# Design review: a nanobody against a fibronectin type-III domain of usherin

This site on a fibronectin type-III domain of human usherin posed a problem of mixed chemistry. Its strands and loops were rich in small polar residues, with scattered hydrophobic side chains and charges of both signs. A binder had to cover the nonpolar spots while replacing the hydrogen bonds that the polar groups would otherwise make with water.

Target sequence: SILPPSITALSAVALHLSWSVPEKSNGVIKEYQIRQVGKGLIHTDTTDRRQHTVTGLQPYTNYSFTLTACTSAGCTSSEPFLGQTLQAAPE

Starting nanobody: EVKLVESGGGLVQPGGSLRLSCAASGFDIRLLYMGWYRQTPGKQRDLVADIENDGYIKYGDSVKGRFTISRDNTKNTVYLQMNSLKPEDTAVYYCAAVIVIGNQRLYWGQGTQVTVSS

The two are predicted to dock like this:
Amino acid sequence: SILPPSITALSAVALHLSWSVPEKSNGVIKEYQIRQVGKGLIHTDTTDRRQHTVTGLQPYTNYSFTLTACTSAGCTSSEPFLGQTLQAAPE
Amino acid sequence: EVKLVESGGGLVQPGGSLRLSCAASGFDIRLLYMGWYRQTPGKQRDLVADIENDGYIKYGDSVKGRFTISRDNTKNTVYLQMNSLKPEDTAVYYCAAVIVIGNQRLYWGQGTQVTVSS
Repeated sequence: SILPPSITALSAVALHLSWSVPEKSNGVIKEYQIRQVGKGLIHTDTTDRRQHTVTGLQPYTNYSFTLTACTSAGCTSSEPFLGQTLQAAPE
Repeated sequence: EVKLVESGGGLVQPGGSLRLSCAASGFDIRLLYMGWYRQTPGKQRDLVADIENDGYIKYGDSVKGRFTISRDNTKNTVYLQMNSLKPEDTAVYYCAAVIVIGNQRLYWGQGTQVTVSS
């Protein structure tokens, strides 16, 4: 498997995900995919930026994701990982 | 409280089959993800198979074509049918689930041993 991304809460409505190349890539990584558990595929990284900001989220809420890395020969995926958005003032 | 209970592990000869079950229980739970992982001593856990609430399934490369994940949403249970077992499949198999109880949380089961040996 591969390591899950680091997650940083940027705000009450945004999470920043960043990750490293796999320890053993076994080839040229052609893309990374981020799936949000409960929603589906939310981002494909084909430019080796290895980061993504998820927006439009709810305050003080846990979100779960998986990371998948692919070569031309196949893909491998991380365990699910969670992050929590910041709090916001009551409405 | 949420519990994940794995069952179905055991000792089997090469070429044999086993069916693992993982049942999630708790008050007012909603499952978003269930998956099977396996671990041998001294190594990281590896994905075996998982399924998301939209039906999207992933398999580890070494088990494709031999293992099948399925679920019964009425019982909050996921199954792993393991066919054509090899000694390399020997490991502790763990169930993982992402469950909503108010907020999302990740749960792991206690693990069940699968041993493939003559």

All structures were computed, as was every judgment that a change strengthened, weakened or preserved binding, and nothing was measured. Each round started from the best design so far, called the baseline. Numbering is sequential along each chain and follows no antibody scheme.

## The starting contacts of the three binding loops

Round 1 changed L to V at position 32, in the binder's CDR1 loop, where the leucine rested against target V37. The predicted complex appeared far less stable than the baseline. No reliable binding arrangement emerged, and L32 stayed. Valine is shorter and branches nearer the backbone, so it may have lost reach or disturbed the loop.

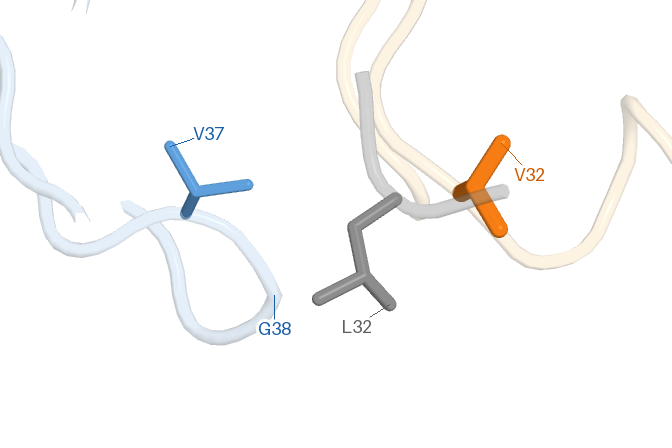
L to V at binder position 32 near target V37 and G38, with the old side chain gray, the new one orange and target residues blue. Throughout, dashed lines are the polar contacts of just the one model drawn; the description keeps to bonds found in a majority of the models.

Round 2 changed L to G at position 106, a CDR3 residue that lay against target P80 and L82. The change was computed to be strongly unfavorable and was dropped. The binder could not be placed with confidence, plausibly because glycine removed a hydrophobic contact and loosened the backbone.

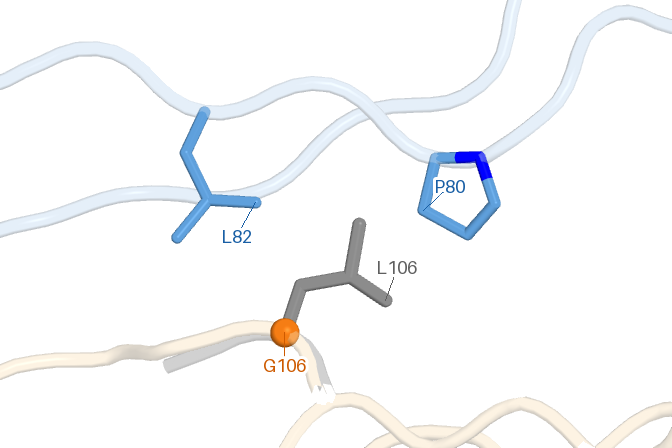
L to G at binder position 106, overlaid on the baseline pose beside target P80 and L82.

Round 3 changed Q to N at position 104 in CDR3. The glutamine touched target N62, hydrogen-bonded to it through its own backbone, and also bonded to the backbone and side chain of target S64. The variant was expected to bind far more weakly than the baseline. Its position was uncertain, and Q104 remained. Asparagine keeps the amide but is one carbon shorter, which suggested that reach mattered.

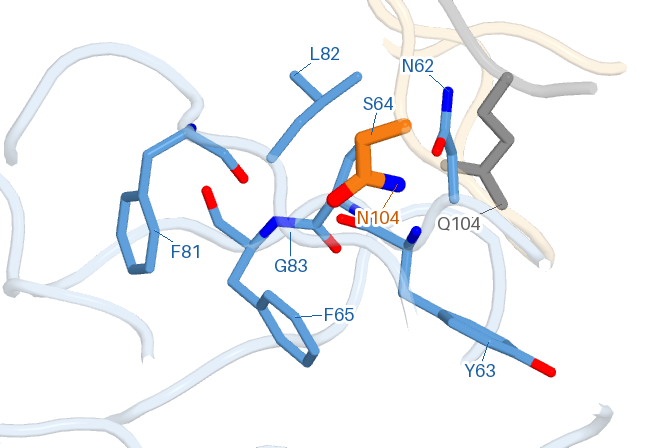
Q to N at binder position 104, overlaid on the baseline pose near target N62, Y63 and S64.

Round 4 changed K to L at position 58 in CDR2, where the lysine contacted target S77. Modelling indicated severely impaired binding, with no dependable structure for the complex, so the lysine was kept. A branched hydrocarbon may have suited this polar surface less well than a long, flexible chain with a charged tip.

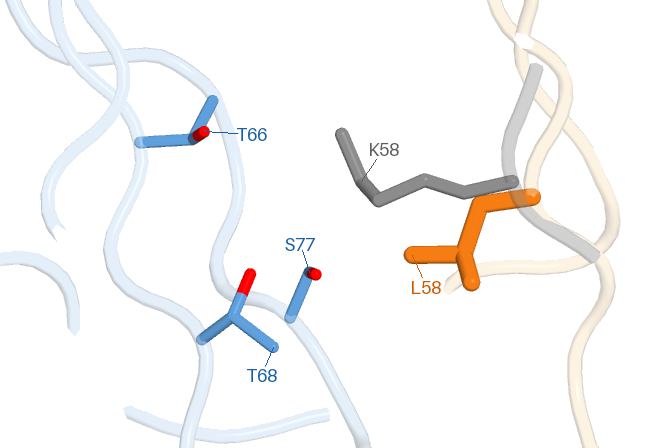
K to L at binder position 58, with target T66, T68 and S77.

## CDR3 along the target's strands

Round 5 made two CDR3 changes, N to S at position 103 and R to S at position 105. Binder N103 lay against target T61 and N62 and hydrogen-bonded to the N62 backbone, while binder R105 only grazed target L82. According to the prediction, the pair made the binder better at holding the target, and this design became the baseline.

Binder S103 kept the contact with target T61 and the backbone hydrogen bond, while S105 had no lasting contact. In the framework, binder Q44, D46 and L47 gained packing against target L3, S1 and S77, respectively. Binder L32 lost target V37, binder Y33 lost target P80, and binder D46 lost its hydrogen bond to the target S1 backbone. The smaller side chains may have let the nanobody settle differently, although this round could not credit either change alone.

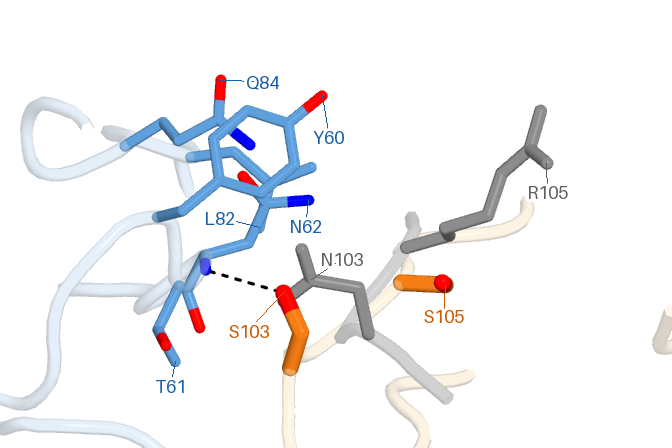
N to S at binder position 103 and R to S at position 105, with target T61, N62 and L82.

Round 6 combined Y to K at position 56 in CDR2 with L to I at position 106. The tyrosine brushed target R35, and the leucine covered target P80 and L82. With both changes, the modelled complex appeared much less stable than the baseline. It had no trustworthy geometry, and neither change was kept. Lysine could have been repelled by target R35, or isoleucine could have fitted the hydrophobic patch poorly.

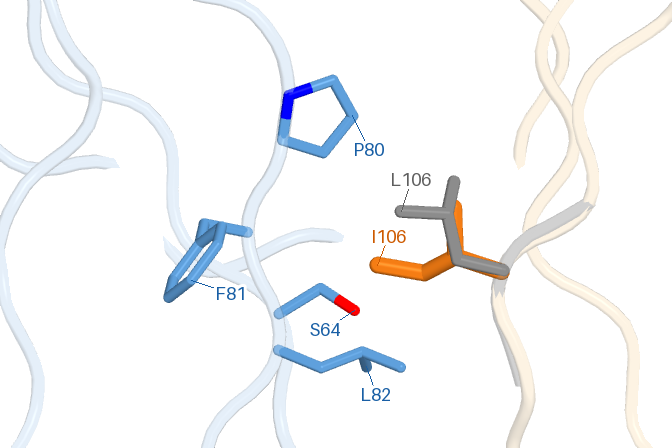
L to I at binder position 106, overlaid on the baseline pose near target P80, F81 and L82.

Round 7 paired V to L at position 98 with S to N at position 103, both in CDR3. The valine touched target V37, and the serine met target T61 and the N62 backbone. The pair was predicted to be highly unfavorable and was set aside. No clear binding mode was found. The larger leucine may have crowded target V37, but its effect was not isolated.

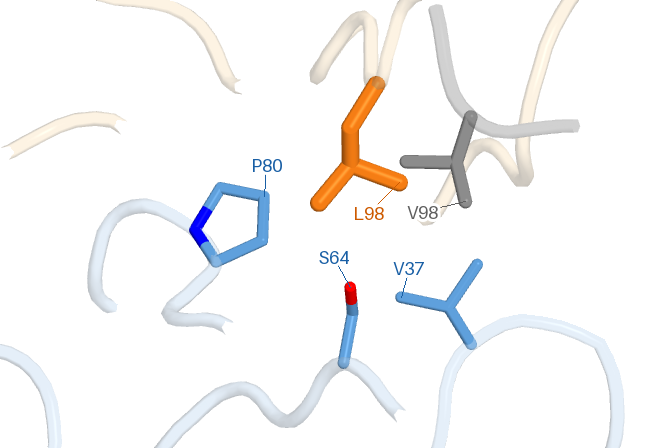
V to L at binder position 98, with target V37, S64 and P80.

Round 8 changed S to G at position 103 and L to Y at position 106, replacing the binder's partners for target T61 and N62 and for target P80 and L82, respectively. Much weaker binding was expected than for the baseline, which stood. The binder's placement was unresolved. Glycine would have removed the serine hydroxyl, and tyrosine may have been too bulky for the patch, so either could have contributed.

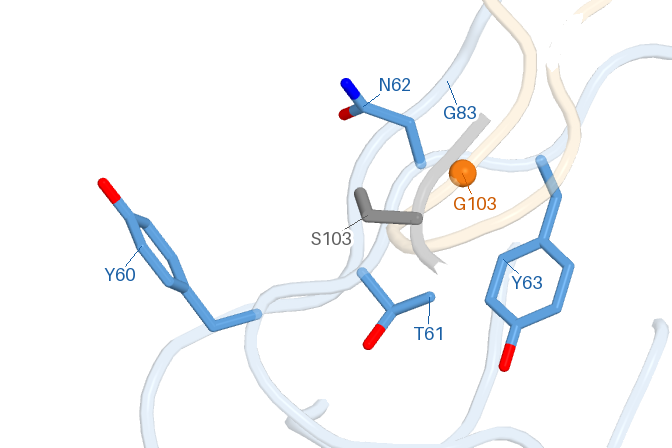
S to G at binder position 103, overlaid on the baseline pose near target Y60, T61 and N62.

## CDR1 and its neighboring loops

Round 9 changed L to N at position 31, a CDR1 residue with no persistent target contact. The calculation showed greatly impaired binding and gave no credible arrangement, so L31 was retained. Direct contacts did not explain the result, though the leucine may have supported the loop's shape.

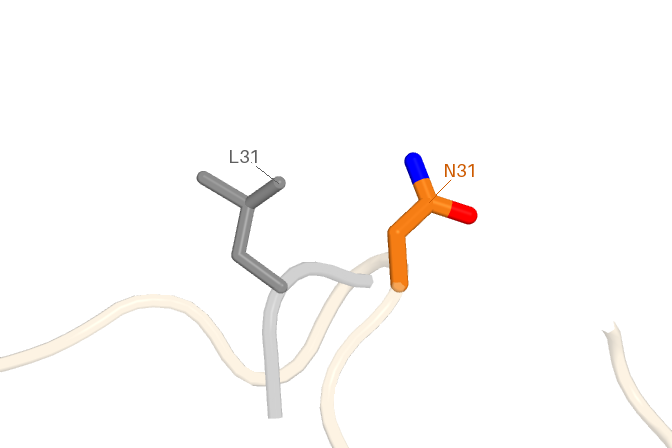
L to N at binder position 31, overlaid on the baseline pose, with no target residue near enough to draw.

Round 10 changed S to R at position 103 and L to Y at position 106. The serine sat against target T61 and bonded to the N62 backbone, while the leucine met target P80 and L82. The prediction made this binder far worse at holding the target. It adopted no well-defined position and was discarded. Both new side chains added bulk, and the tyrosine shared with round 8 was a suspect, though neither round tested it alone.

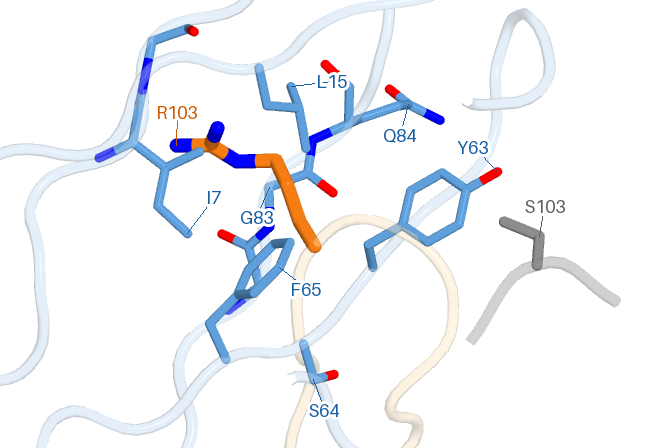
S to R at binder position 103, overlaid on the baseline pose with target residues including Y63, S64, F65 and L82.

Round 11 changed E to S at position 52 in CDR2. The glutamate had formed a salt bridge with target R35 in the starting design, but in the baseline it hydrogen-bonded to the target G38 backbone. Carrying serine, the computed complex appeared far less stable. It lacked a reliable structure, and E52 stayed. Serine was probably too short for that bond, and the loss of negative charge near target R35 may also have mattered.

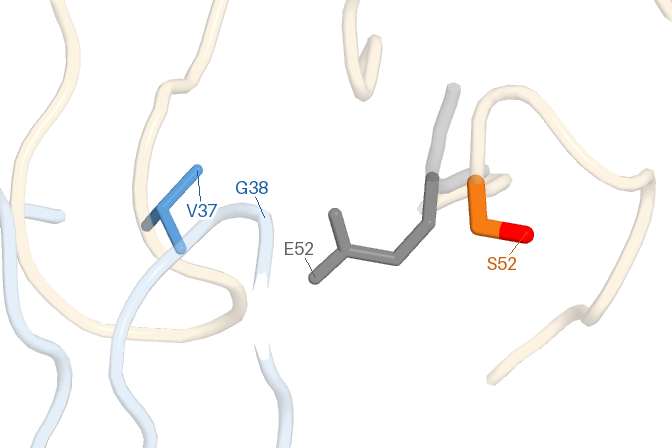
E to S at binder position 52, overlaid on the baseline pose beside target V37 and G38.

Round 12 combined Y to T at position 33 in CDR1 with G to A at position 102 in CDR3. The tyrosine leaned on target V37, while the glycine made only glancing contact with target T61 and N62. The combination was modelled as very unfavorable and was not carried forward. No convincing complex formed in the calculation. Losing the aromatic ring or restricting a flexible turn could each have been responsible.

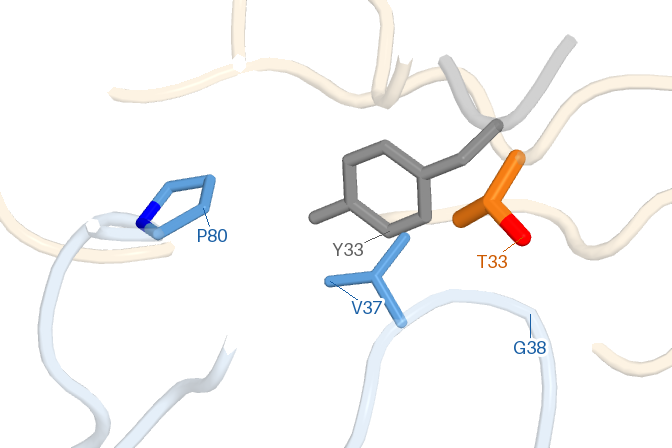
Y to T at binder position 33, overlaid on the baseline pose with target V37, G38 and P80.

Round 13 changed V to T at position 98, where the valine also rested on target V37. The variant was expected to bind far more weakly than the baseline. Its orientation remained uncertain, and V98 was kept. Threonine has nearly the same shape but swaps a methyl for a hydroxyl, so the result suggested a need for a nonpolar side chain.

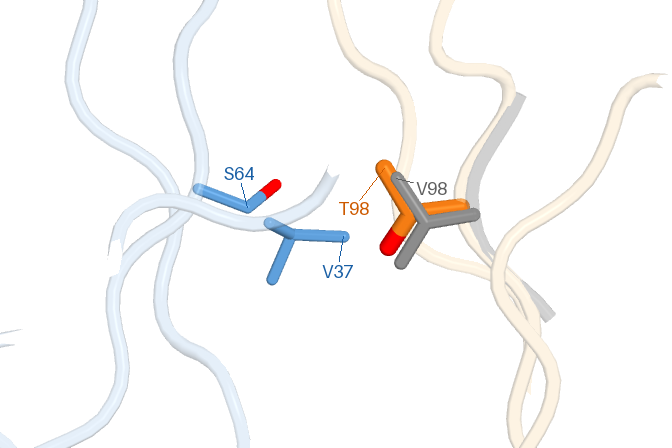
V to T at binder position 98, overlaid on the baseline pose near target V37 and S64.

## Around target R35 and N62

Round 14 changed K to R at position 58. In the baseline, this lysine lay against target R35 despite their shared positive charge. According to the prediction, arginine made the binder better at holding the target, and the variant became the baseline.

Binder R58 showed the same packing and the same closeness of like charges, so the contacts did not explain the gain. Arginine's flat guanidinium group spreads its charge and can stack against another arginine. That possibility, which the leucine of round 4 lacked, was one plausible reason.

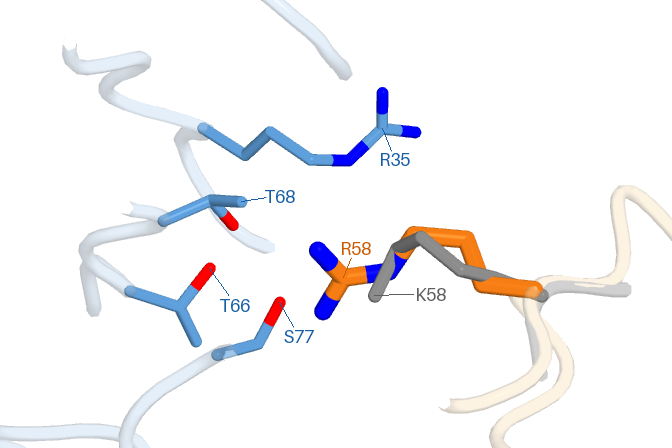
K to R at binder position 58, with target R35, T66, T68 and S77.

Round 15 changed S to N at position 103 alone, where the serine touched target T61 and bonded to the N62 backbone. The predicted complex appeared less stable than the baseline, and S103 stayed. Asparagine kept both interactions and added packing and a hydrogen bond with target N62. Those additions may not have repaid the cost of fitting and desolvating a larger amide. The result supported a role for S103 in round 5.

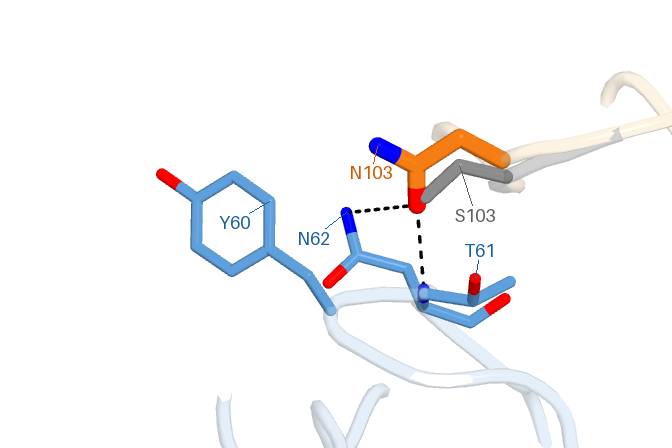
S to N at binder position 103, with target Y60, T61 and N62.

Round 16 combined L to N at position 31 with Y to F at position 56. The leucine had no regular partner on the target, and the tyrosine lay against target R35. Modelling indicated heavily impaired binding, without a dependable placement, and both changes were dropped. The change at position 31 had caused a large predicted loss by itself in round 9, so the value of the tyrosine hydroxyl remained unknown.

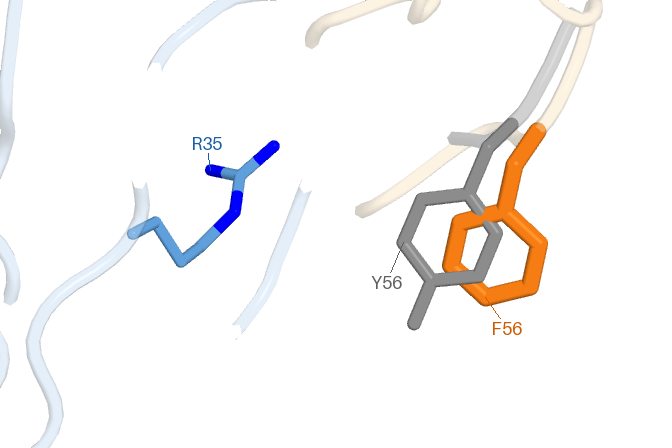
Y to F at binder position 56, beside target R35.

## The interface as a whole

The best design came from round 14 and carried K to R at position 58, N to S at position 103 and R to S at position 105. It was predicted to bind far better than the starting nanobody, with a confidently modelled interface.

Final sequence: EVKLVESGGGLVQPGGSLRLSCAASGFDIRLLYMGWYRQTPGKQRDLVADIENDGYIRYGDSVKGRFTISRDNTKNTVYLQMNSLKPEDTAVYYCAAVIVIGSQSLYWGQGTQVTVSS

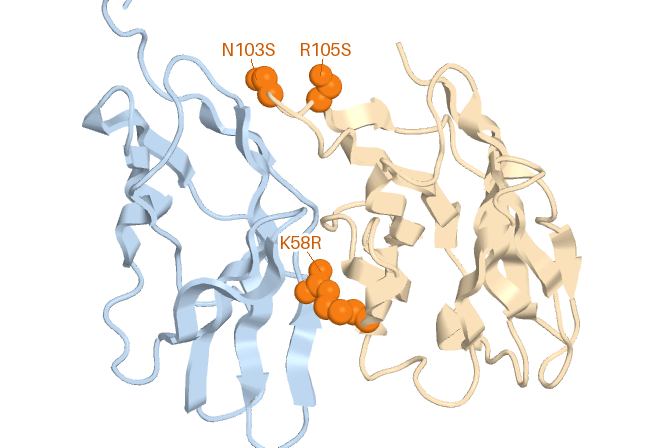
The whole final complex, with the target pale blue, the binder pale orange and side chains that differ from the start as orange spheres.

The predictions favored closely sized polar residues along target T61 to S64. These were a small serine at binder position 103 and a glutamine at 104, long enough to hydrogen-bond with target S64 and the V37 backbone. They also favored nonpolar cover, from binder V98 and Y33 over target V37 and from binder L106 over target P80 and L82. Around target R35 and G38, the preferred binder had glutamate at 52, tyrosine at 56 and arginine at 58, although neither Y33 nor Y56 was changed in isolation.

The framework supplied much of the remaining interface and was never varied. Binder Y37 and W108 covered target E79 and P80, and binder R45 formed a salt bridge with target E79. Binder Q44, L47 and D61 hydrogen-bonded with target S1, S77 and C75, respectively.

The predictions disfavored shortening the binder's side chains at 32, 52, 104 or 106, adding polarity at 31 or 98, and placing leucine at 58. Larger residues at 98 and 106 also fared poorly, but only in paired changes. Overall, they favored keeping the size and character of these positions, including one with no steady target contact, and preferred serine at 103 even where asparagine made more contacts.